The target was a Cupin 2 conserved barrel domain protein from Pseudomonadota.

Target sequence: MALPHVAPGEITRLEPLGERLTDTVSTALFKAAQLEVVRLVLPRGHTMREHRVQCEITLQCMEGALDLTVDGRTQRMQAGDLVYLAAGQPHALAAVQDTSLLLTICLLPAA

Starting nanobody, numbered sequentially along the chain: QVQLQESGGGLVQPGGSLRLSCAASGTDKPLLIMGWYRQAPGKERELVASISSQGWIEYAESVEGRFTISRDNVKNTLYLQMNSLKPEDTAMYYCRDHDTDSWGQGTQVTVSS

Structure prediction before any mutation:
């Protein structure tokens, strides 16, 4: 089920999905001029391969648990954990449990 | 009113390879998150892989290491490279735009010995 995009000033409640997590897909909540916010949904065993973006980002684990790999070093994130990643920093995700995360991307103007 | 058209399916032997394409049209807005899904007869559709416009990629566990999703933002085209194909990969494969919940008509992939 896709979520509608959030308008400026609109309140969106982001609660753990619980048992509905495996029936939910990753979607952007919105993309504006300077920010993009995504709910990432990773069922157990799903991965996001190593990638880098030229944007500063944060990842907040909303539920479940995942392994985060940054520059070859792997650490476990659980619900409530937040990480900041600098522009260009390589990272990969591997869900250890059914996991959802809030991803915030600081969009840079074109160079 | 995004329109999605898949191609590249076919019959292939186990261990073989196929590359699926999905052309997107009918919008001047960026497609933020797109994915490949598959459905075998009598089963529910399942996510195979998804990719965002920023290059974030997700894979289902069953295809990790064998399939590669990519996109060409200039051509507005989504790809799925499928290597080391198994009979279990036999399904109708669909392209989906997550934001509009739009689907293509599908392309059949059949892996048989």
């Amino acid at each position: 089920m896709a979520l509608p995009h959030v308008a400026p000033g609109e309140i969106t409640r982001l609660e753990p999905l619980g048992e509905r997590l495996t029936d939910t897909v990753s979607t952007a909540l919105f993309k504006a001029a300077q920010l993009e916010v995504v709910r990432l949904v990773l069922p157990r065993g799903h991965t996001m391969r190593e990638h880098r973006v030229q944007c500063e980002i944060t990842l907040q684990c909303m539920e479940g648990a995942l392994d985060l790999t940054v520059d070859g070093r792997t650490q476990r994130m659980q619900a409530g954990d937040l990480v900041y990643l600098a522009a260009g920093q390589p990272h990969a995700l591997a869900a250890v449990q059914d996991t959802s995360l809030l991803l915030t991307i600081c969009l840079l103007p074109a160079a | 009113q995004v329109q999605l058209q898949e191609s590249g399916g076919g019959l292939v032997q186990p261990g073989g390879s196929l590359r699926l394409s999905c052309a997107a049209s009918g919008t001047d807005k960026p497609l933020l998150i797109m994915g490949w899904y598959r459905q075998a007869p009598g089963k529910e559709r399942e996510l195979v892989a998804s990719i965002s416009s920023q290059g974030w990629i997700e894979y289902a566990e069953s295809v990790e290491g064998r399939f590669t999703i990519s996109r060409d933002n200039v051509k507005n085209t989504l790809y799925l490279q499928m290597n080391s194909l198994k009979p279990e990969d036999t399904a109708m494969y669909y392209c989906r735009d997550h934001d509009t919940d739009s689907w293509g008509q599908g392309t059949q992939v059949t892996v048989s010995s």

All structures and binding effects here were predicted from computer models, and none was measured.

The first design swapped the binder's Arg96 to Asn in CDR3. Arg96 had no reliable contacts, because the starting nanobody, which served as the first template, could not be placed on the target with confidence. Compared with that template, the swap was predicted to reduce affinity. The variant's placement was also uncertain, so no contact explained the drop.

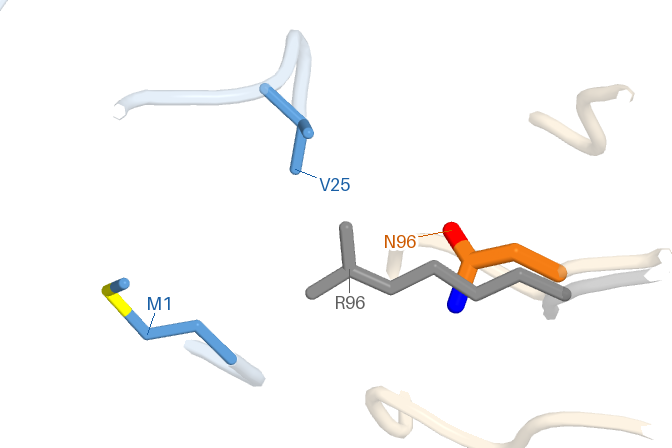
Binder Arg96 to Asn near target Met1 and Val25, with the old side chain gray, the new one orange and target residues blue. Only one of the repeated predictions is pictured each time, with dashes for its possible hydrogen bonds; the text goes by what most predictions agree on, which may be fewer bonds.

The next design changed Gly55 to Asp in CDR2, where the glycine likewise had no established partner. The predicted binding verdict was neutral. The added carboxylate left the pose unresolved, and the swap was not kept.

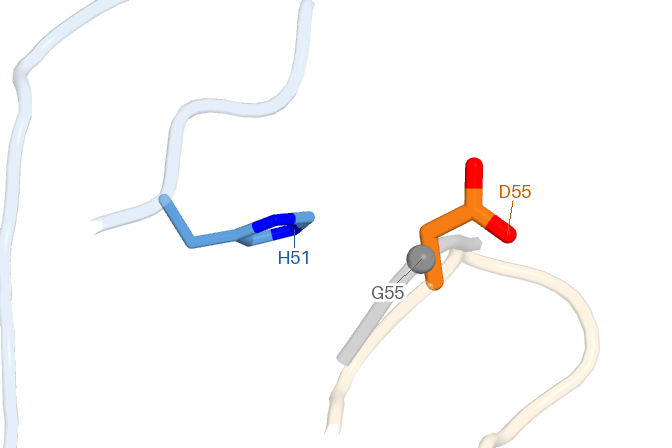
Binder Gly55 to Asp, with target His51.

Also in CDR2, the binder's Ile57, whose contacts were equally unknown, was swapped to Ala. Benchmarked against the template, this variant ranked far higher for predicted binding. The nanobody now took a defined pose, with Ala57 only grazing target Thr47, Met48 and Arg49. Since alanine contributed so little contact itself, removing the branched side chain probably let the surrounding segment settle against the target. This design became the template.

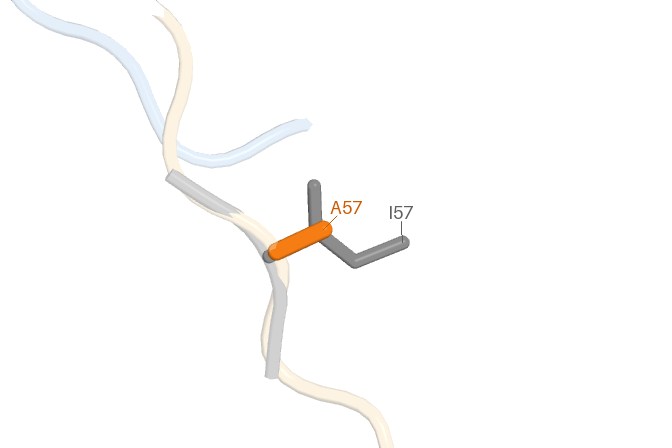
Binder Ile57 to Ala, with no target residue close enough to be drawn.

The following design swapped Tyr59 to Trp. This CDR2 tyrosine made a backbone-to-backbone hydrogen bond with target Thr47 and rested against target Arg49. Predicted binding by the variant trailed that of the template. Tryptophan kept both interactions, but binder Thr68 lost its hydrogen bond to Arg49. The larger ring may have disturbed the arginine's fit with its other partners, and Tyr59 was retained.

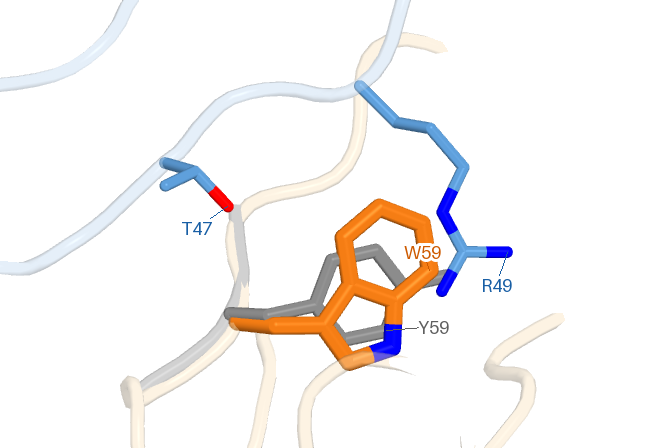
Binder Tyr59 to Trp, with target Thr47 and Arg49.

Gly55, which now lay at the edge of contact with target His51, was then changed to Ile. Compared with the template, the swap was predicted to preserve affinity. Isoleucine only brushed the same histidine, suggesting that there was room here but little surface to bury. The template kept its glycine.

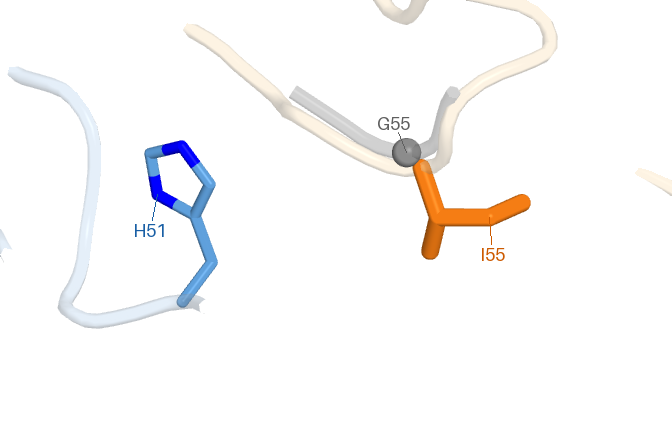
Binder Gly55 to Ile, with target His51.

Next came Tyr59 to Pro, replacing the residue that paired with the backbone of target Thr47 and leaned on target Arg49. The predicted binding verdict was strongly unfavorable, and the model no longer settled on a pose. Proline has no amide hydrogen to donate and restricts the backbone, so it probably broke the pairing with Thr47 as well as removing the aromatic ring. The swap was dropped.

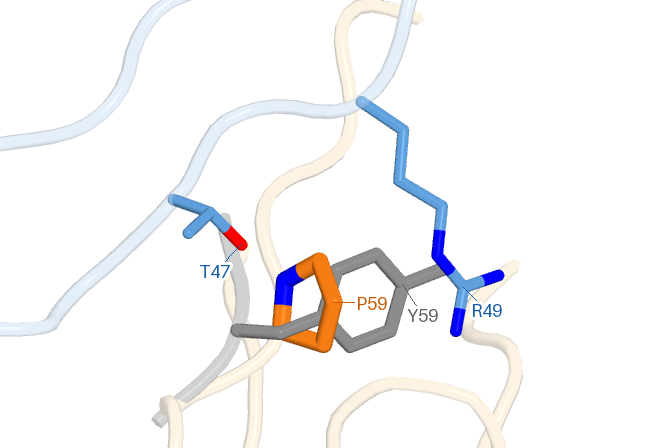
Binder Tyr59 to Pro, overlaid on the template's pose, with target Thr47 and Arg49.

One design combined Gly55 to Phe with Tyr59 to Val. The glycine had skimmed target His51, while the tyrosine engaged target Thr47 and Arg49. Benchmarked against the template, the pair ranked lower for predicted binding and was set aside. Phe55 found no lasting partner. Val59 kept the backbone bond but no longer touched Arg49, which also lost its salt bridge with binder Glu64 and its hydrogen bond with binder Thr68. The tyrosine ring may have helped position that arginine, although the effects of the two swaps could not be separated.

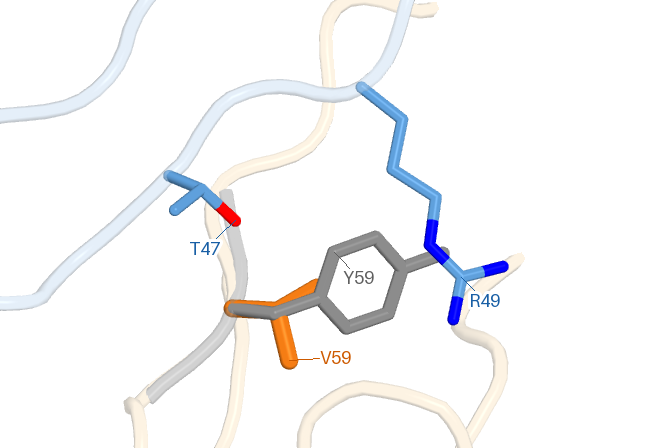
Binder Tyr59 to Val, with target Thr47 and Arg49.

Another paired Trp56 to Lys in CDR2 with Asp99 to Val in CDR3. Trp56 nestled among target Met48, His51, Val53, Ile57, His91, Leu103 and Ile105, and hydrogen-bonded to His91. Asp99 lightly touched target Ala2, Leu3, His5, Thr27 and Ala28. Predicted binding by this variant fell far behind that of the template, and no dependable pose remained. Putting a charged lysine into a largely hydrophobic pocket was a plausible cause, but the loss of Asp99 could also have mattered. Neither swap was kept.

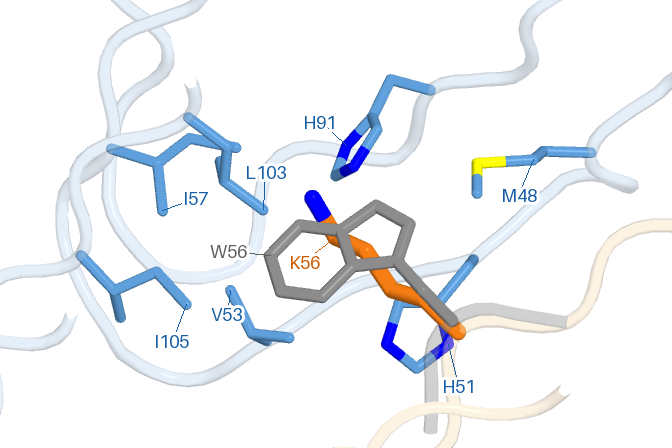
Binder Trp56 to Lys, overlaid on the template's pose, with target Met48, His51, Val53, Ile57, His91, Leu103 and Ile105.

The next design swapped Glu58 to Ile in CDR2. The glutamate lay against target Leu42, His46 and Met48, with a hydrogen bond to His46. Compared with the template, the swap was predicted to enhance affinity. Isoleucine gave up the histidine but stayed against Leu42 and Met48. Burying a carboxylate beside nonpolar groups costs it favorable contact with water, so a hydrocarbon side chain was probably worth more here than the hydrogen bond. Ile58 joined Ala57 in the template.

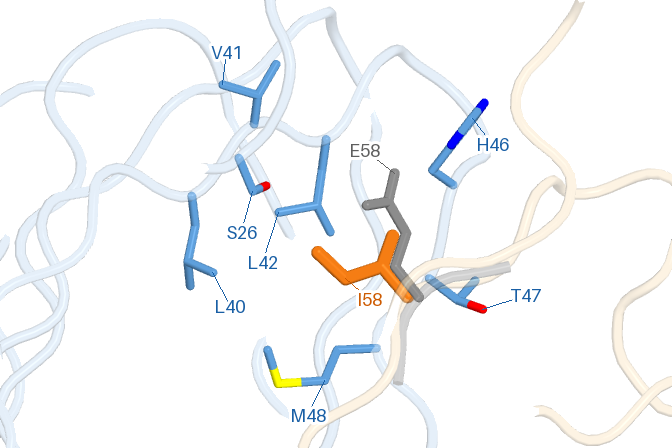
Binder Glu58 to Ile, with target residues including Leu40, Leu42, His46 and Met48.

Tyr59 to Pro was then tried in this updated background, where the tyrosine still bonded to the backbone of target Thr47 and contacted target Arg49. The predicted binding verdict was strongly unfavorable. The pose again became uncertain, suggesting that the neighboring Ile58 could not make up for a disrupted backbone pairing. Tyr59 stayed.

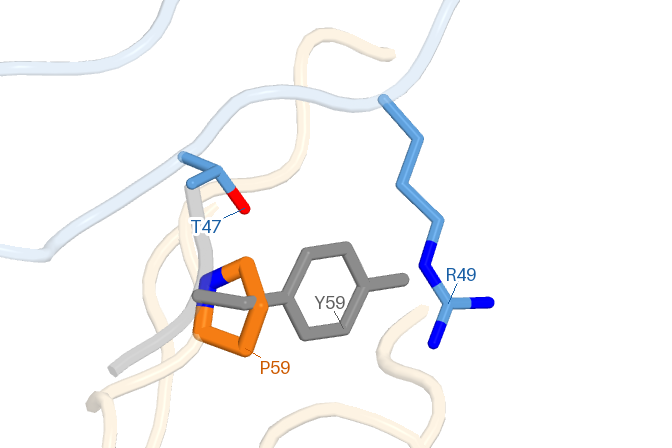
Binder Tyr59 to Pro, with target Thr47 and Arg49.

The following design changed Trp56 to Phe. In the current template, the tryptophan touched target Val38, Leu40, Met48, His51 and Leu103. Benchmarked against that template, the variant ranked higher for predicted binding. Phenylalanine sat among target Met48, His51, Val53, Ile57, Leu103 and Ile105.

The interface shifted around it. Binder Gln54 gained contact with target Ile105, binder Thr100 reached target Ala2, and binder Ile58 traded target Met48 for Leu40, while binder Ala57 lost a backbone hydrogen bond with target Arg49. The smaller ring apparently fitted the pocket more comfortably while keeping its aromatic character. Phe56 was carried forward.

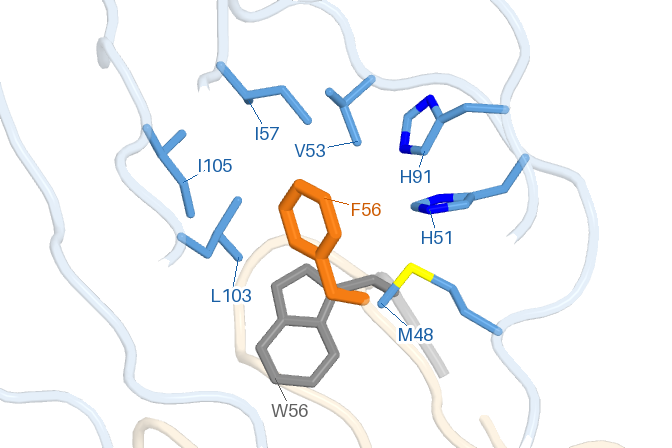
Binder Trp56 to Phe, with target Met48, His51, Val53, Ile57, His91, Leu103 and Ile105.

Ser52, a CDR2 residue without a consistent target partner, was swapped to Thr. Predicted binding by the variant resembled that of the template. Threonine just reached target Leu40, and binder Ile33 gained contact with target Ala28, while binder Thr100 lost its hold on target Ala2. These small shifts seemed to offer no net benefit, and the serine remained.

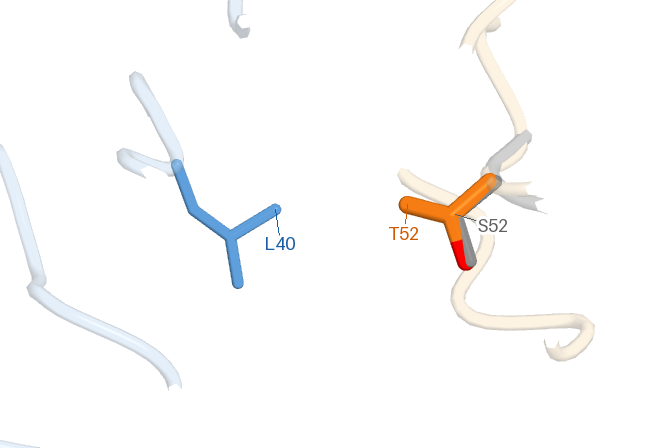
Binder Ser52 to Thr, with target Leu40.

In CDR3, Thr100, which rested on target Ala2, was changed to Ser. Compared with the template, this swap was predicted to leave affinity about the same. Serine made only glancing contact with target Met1 and Ala2, while binder Asp101 came to lie against Met1. The target's N-terminal loop appeared to accept either small hydroxyl side chain, and the template was unchanged.

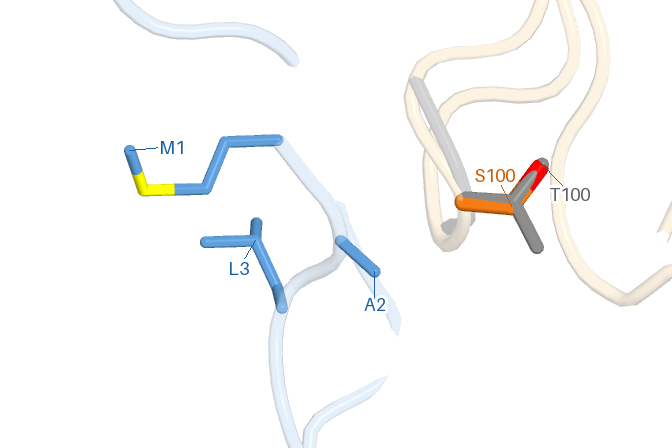
Binder Thr100 to Ser, with target Met1, Ala2 and Leu3.

The next design combined Leu32 to Trp in CDR1 with Phe56 to Lys. Leu32 lay against target Ala28 and Lys31, and Phe56 filled the pocket lined by target Met48, His51, Val53, Ile57, Leu103 and Ile105. The predicted binding verdict was strongly unfavorable, and the nanobody could no longer be placed reliably. Both designs carrying Lys56 had now lost their pose, consistent with a pocket that disfavors charge. Lysine was never tested alone, however, and the bulky Trp32 might have caused crowding. Both swaps were discarded.

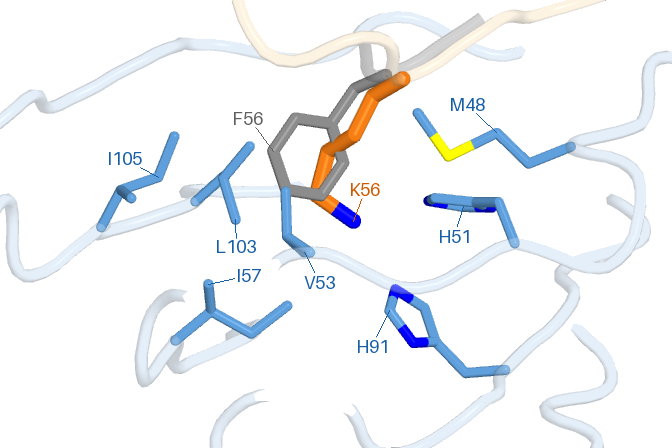
Binder Phe56 to Lys, with target Met48, His51, Val53, Ile57, His91, Leu103 and Ile105.

Gln54 to Ile in CDR2 was tested together with His98 to Asn in CDR3. Gln54 touched target Ile105 and Leu107, while His98 sat against target Val25 and hydrogen-bonded to the backbone of target Ser26. Benchmarked against the template, the variant ranked lower for predicted binding and was not adopted. Asn98 preserved the histidine's interactions, and Ile54 kept Ile105 but lost Leu107. Elsewhere, binder Ile33 met target Val38, binder Ser53 hydrogen-bonded to target Lys31, and binder Arg96 reached Val25. With these gains set against one loss, the contacts did not clearly explain the decline.

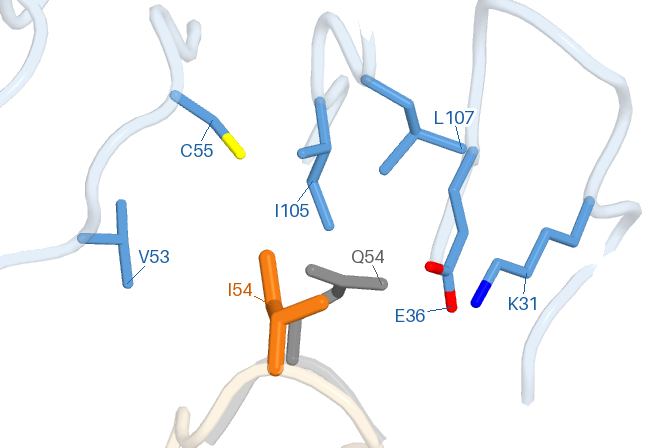
Binder Gln54 to Ile, with target residues including Ile105 and Leu107.

A further design paired Met34 to Leu in CDR1 with Ser53 to Asp in CDR2. Met34 had no persistent target contact, and Ser53 only approached target Lys31 and Glu36. Predicted binding by the variant surpassed that of the template. Leu34 also stayed off the target, whereas Asp53 formed a salt bridge with Lys31, and binder Arg96 gained contact with target Val25. The new charge pair may have outweighed repulsion from nearby Glu36, though an indirect contribution from Leu34 could not be excluded. Both swaps were kept.

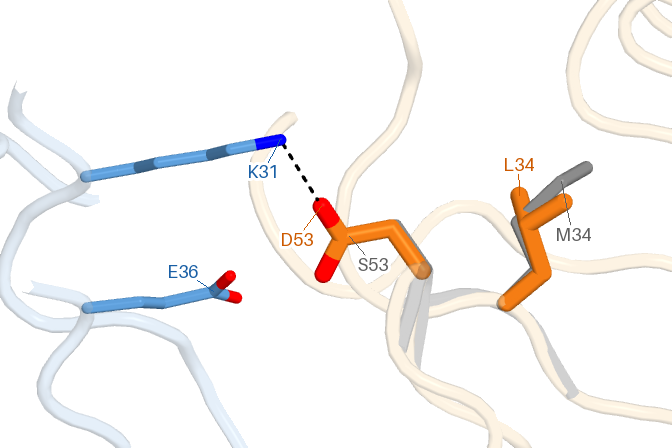
Binder Ser53 to Asp and Met34 to Leu, with target Lys31 and Glu36.

That design was the best overall, carrying Met34 to Leu, Ser53 to Asp, Trp56 to Phe, Ile57 to Ala and Glu58 to Ile. It ranked far above the starting nanobody for predicted binding, and its interface was modelled with confidence.

Final sequence: QVQLQESGGGLVQPGGSLRLSCAASGTDKPLLILGWYRQAPGKERELVASISDQGFAIYAESVEGRFTISRDNVKNTLYLQMNSLKPEDTAMYYCRDHDTDSWGQGTQVTVSS

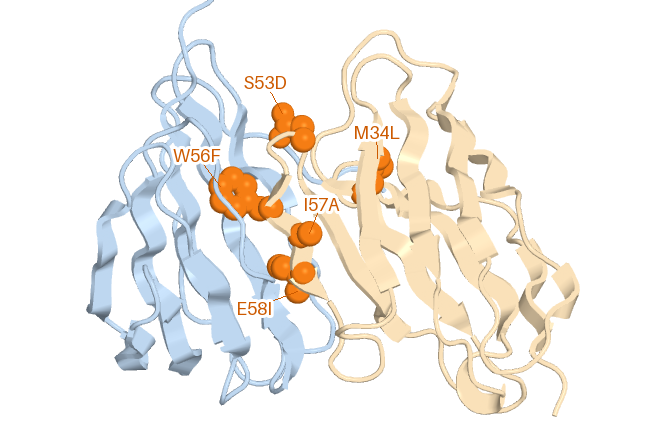
The whole final complex, with the target pale blue, the binder pale orange and the side chains that differ from the start as orange spheres.

The predictions favored an interface centered on the binder's CDR2. Position 56 called for an aromatic ring, Phe over Trp, in the pocket around target Met48, His51, Val53, Ile57, Leu103 and Ile105. Binder position 57 did best with a small alanine, and position 58 with a hydrophobic isoleucine against target Leu40 and Leu42. Tyr59 supplied a backbone bond to target Thr47 and a ring beside target Arg49, which framework residues Glu64, Phe67 and Thr68 also held through polar interactions. An acidic residue at 53 suited target Lys31, at least alongside Leu34.

Around this core, the modelled binder used nonpolar Leu32 and Ile33 to cover target Ser26 to Ala28, Lys31 and Val38, and Gln54 to reach target Ile105 and Leu107. In CDR3, Arg96 and His98 met target Val25, while His98 and Asp99 hydrogen-bonded to the target's backbone. The single swaps tried at 52, 55 and 100 made little predicted difference. The models argued against the original Ile57, a carboxylate at 58, proline or tryptophan at 59 and asparagine at 96. On the evidence of paired swaps only, they also disfavored lysine at 56 and valine at 59.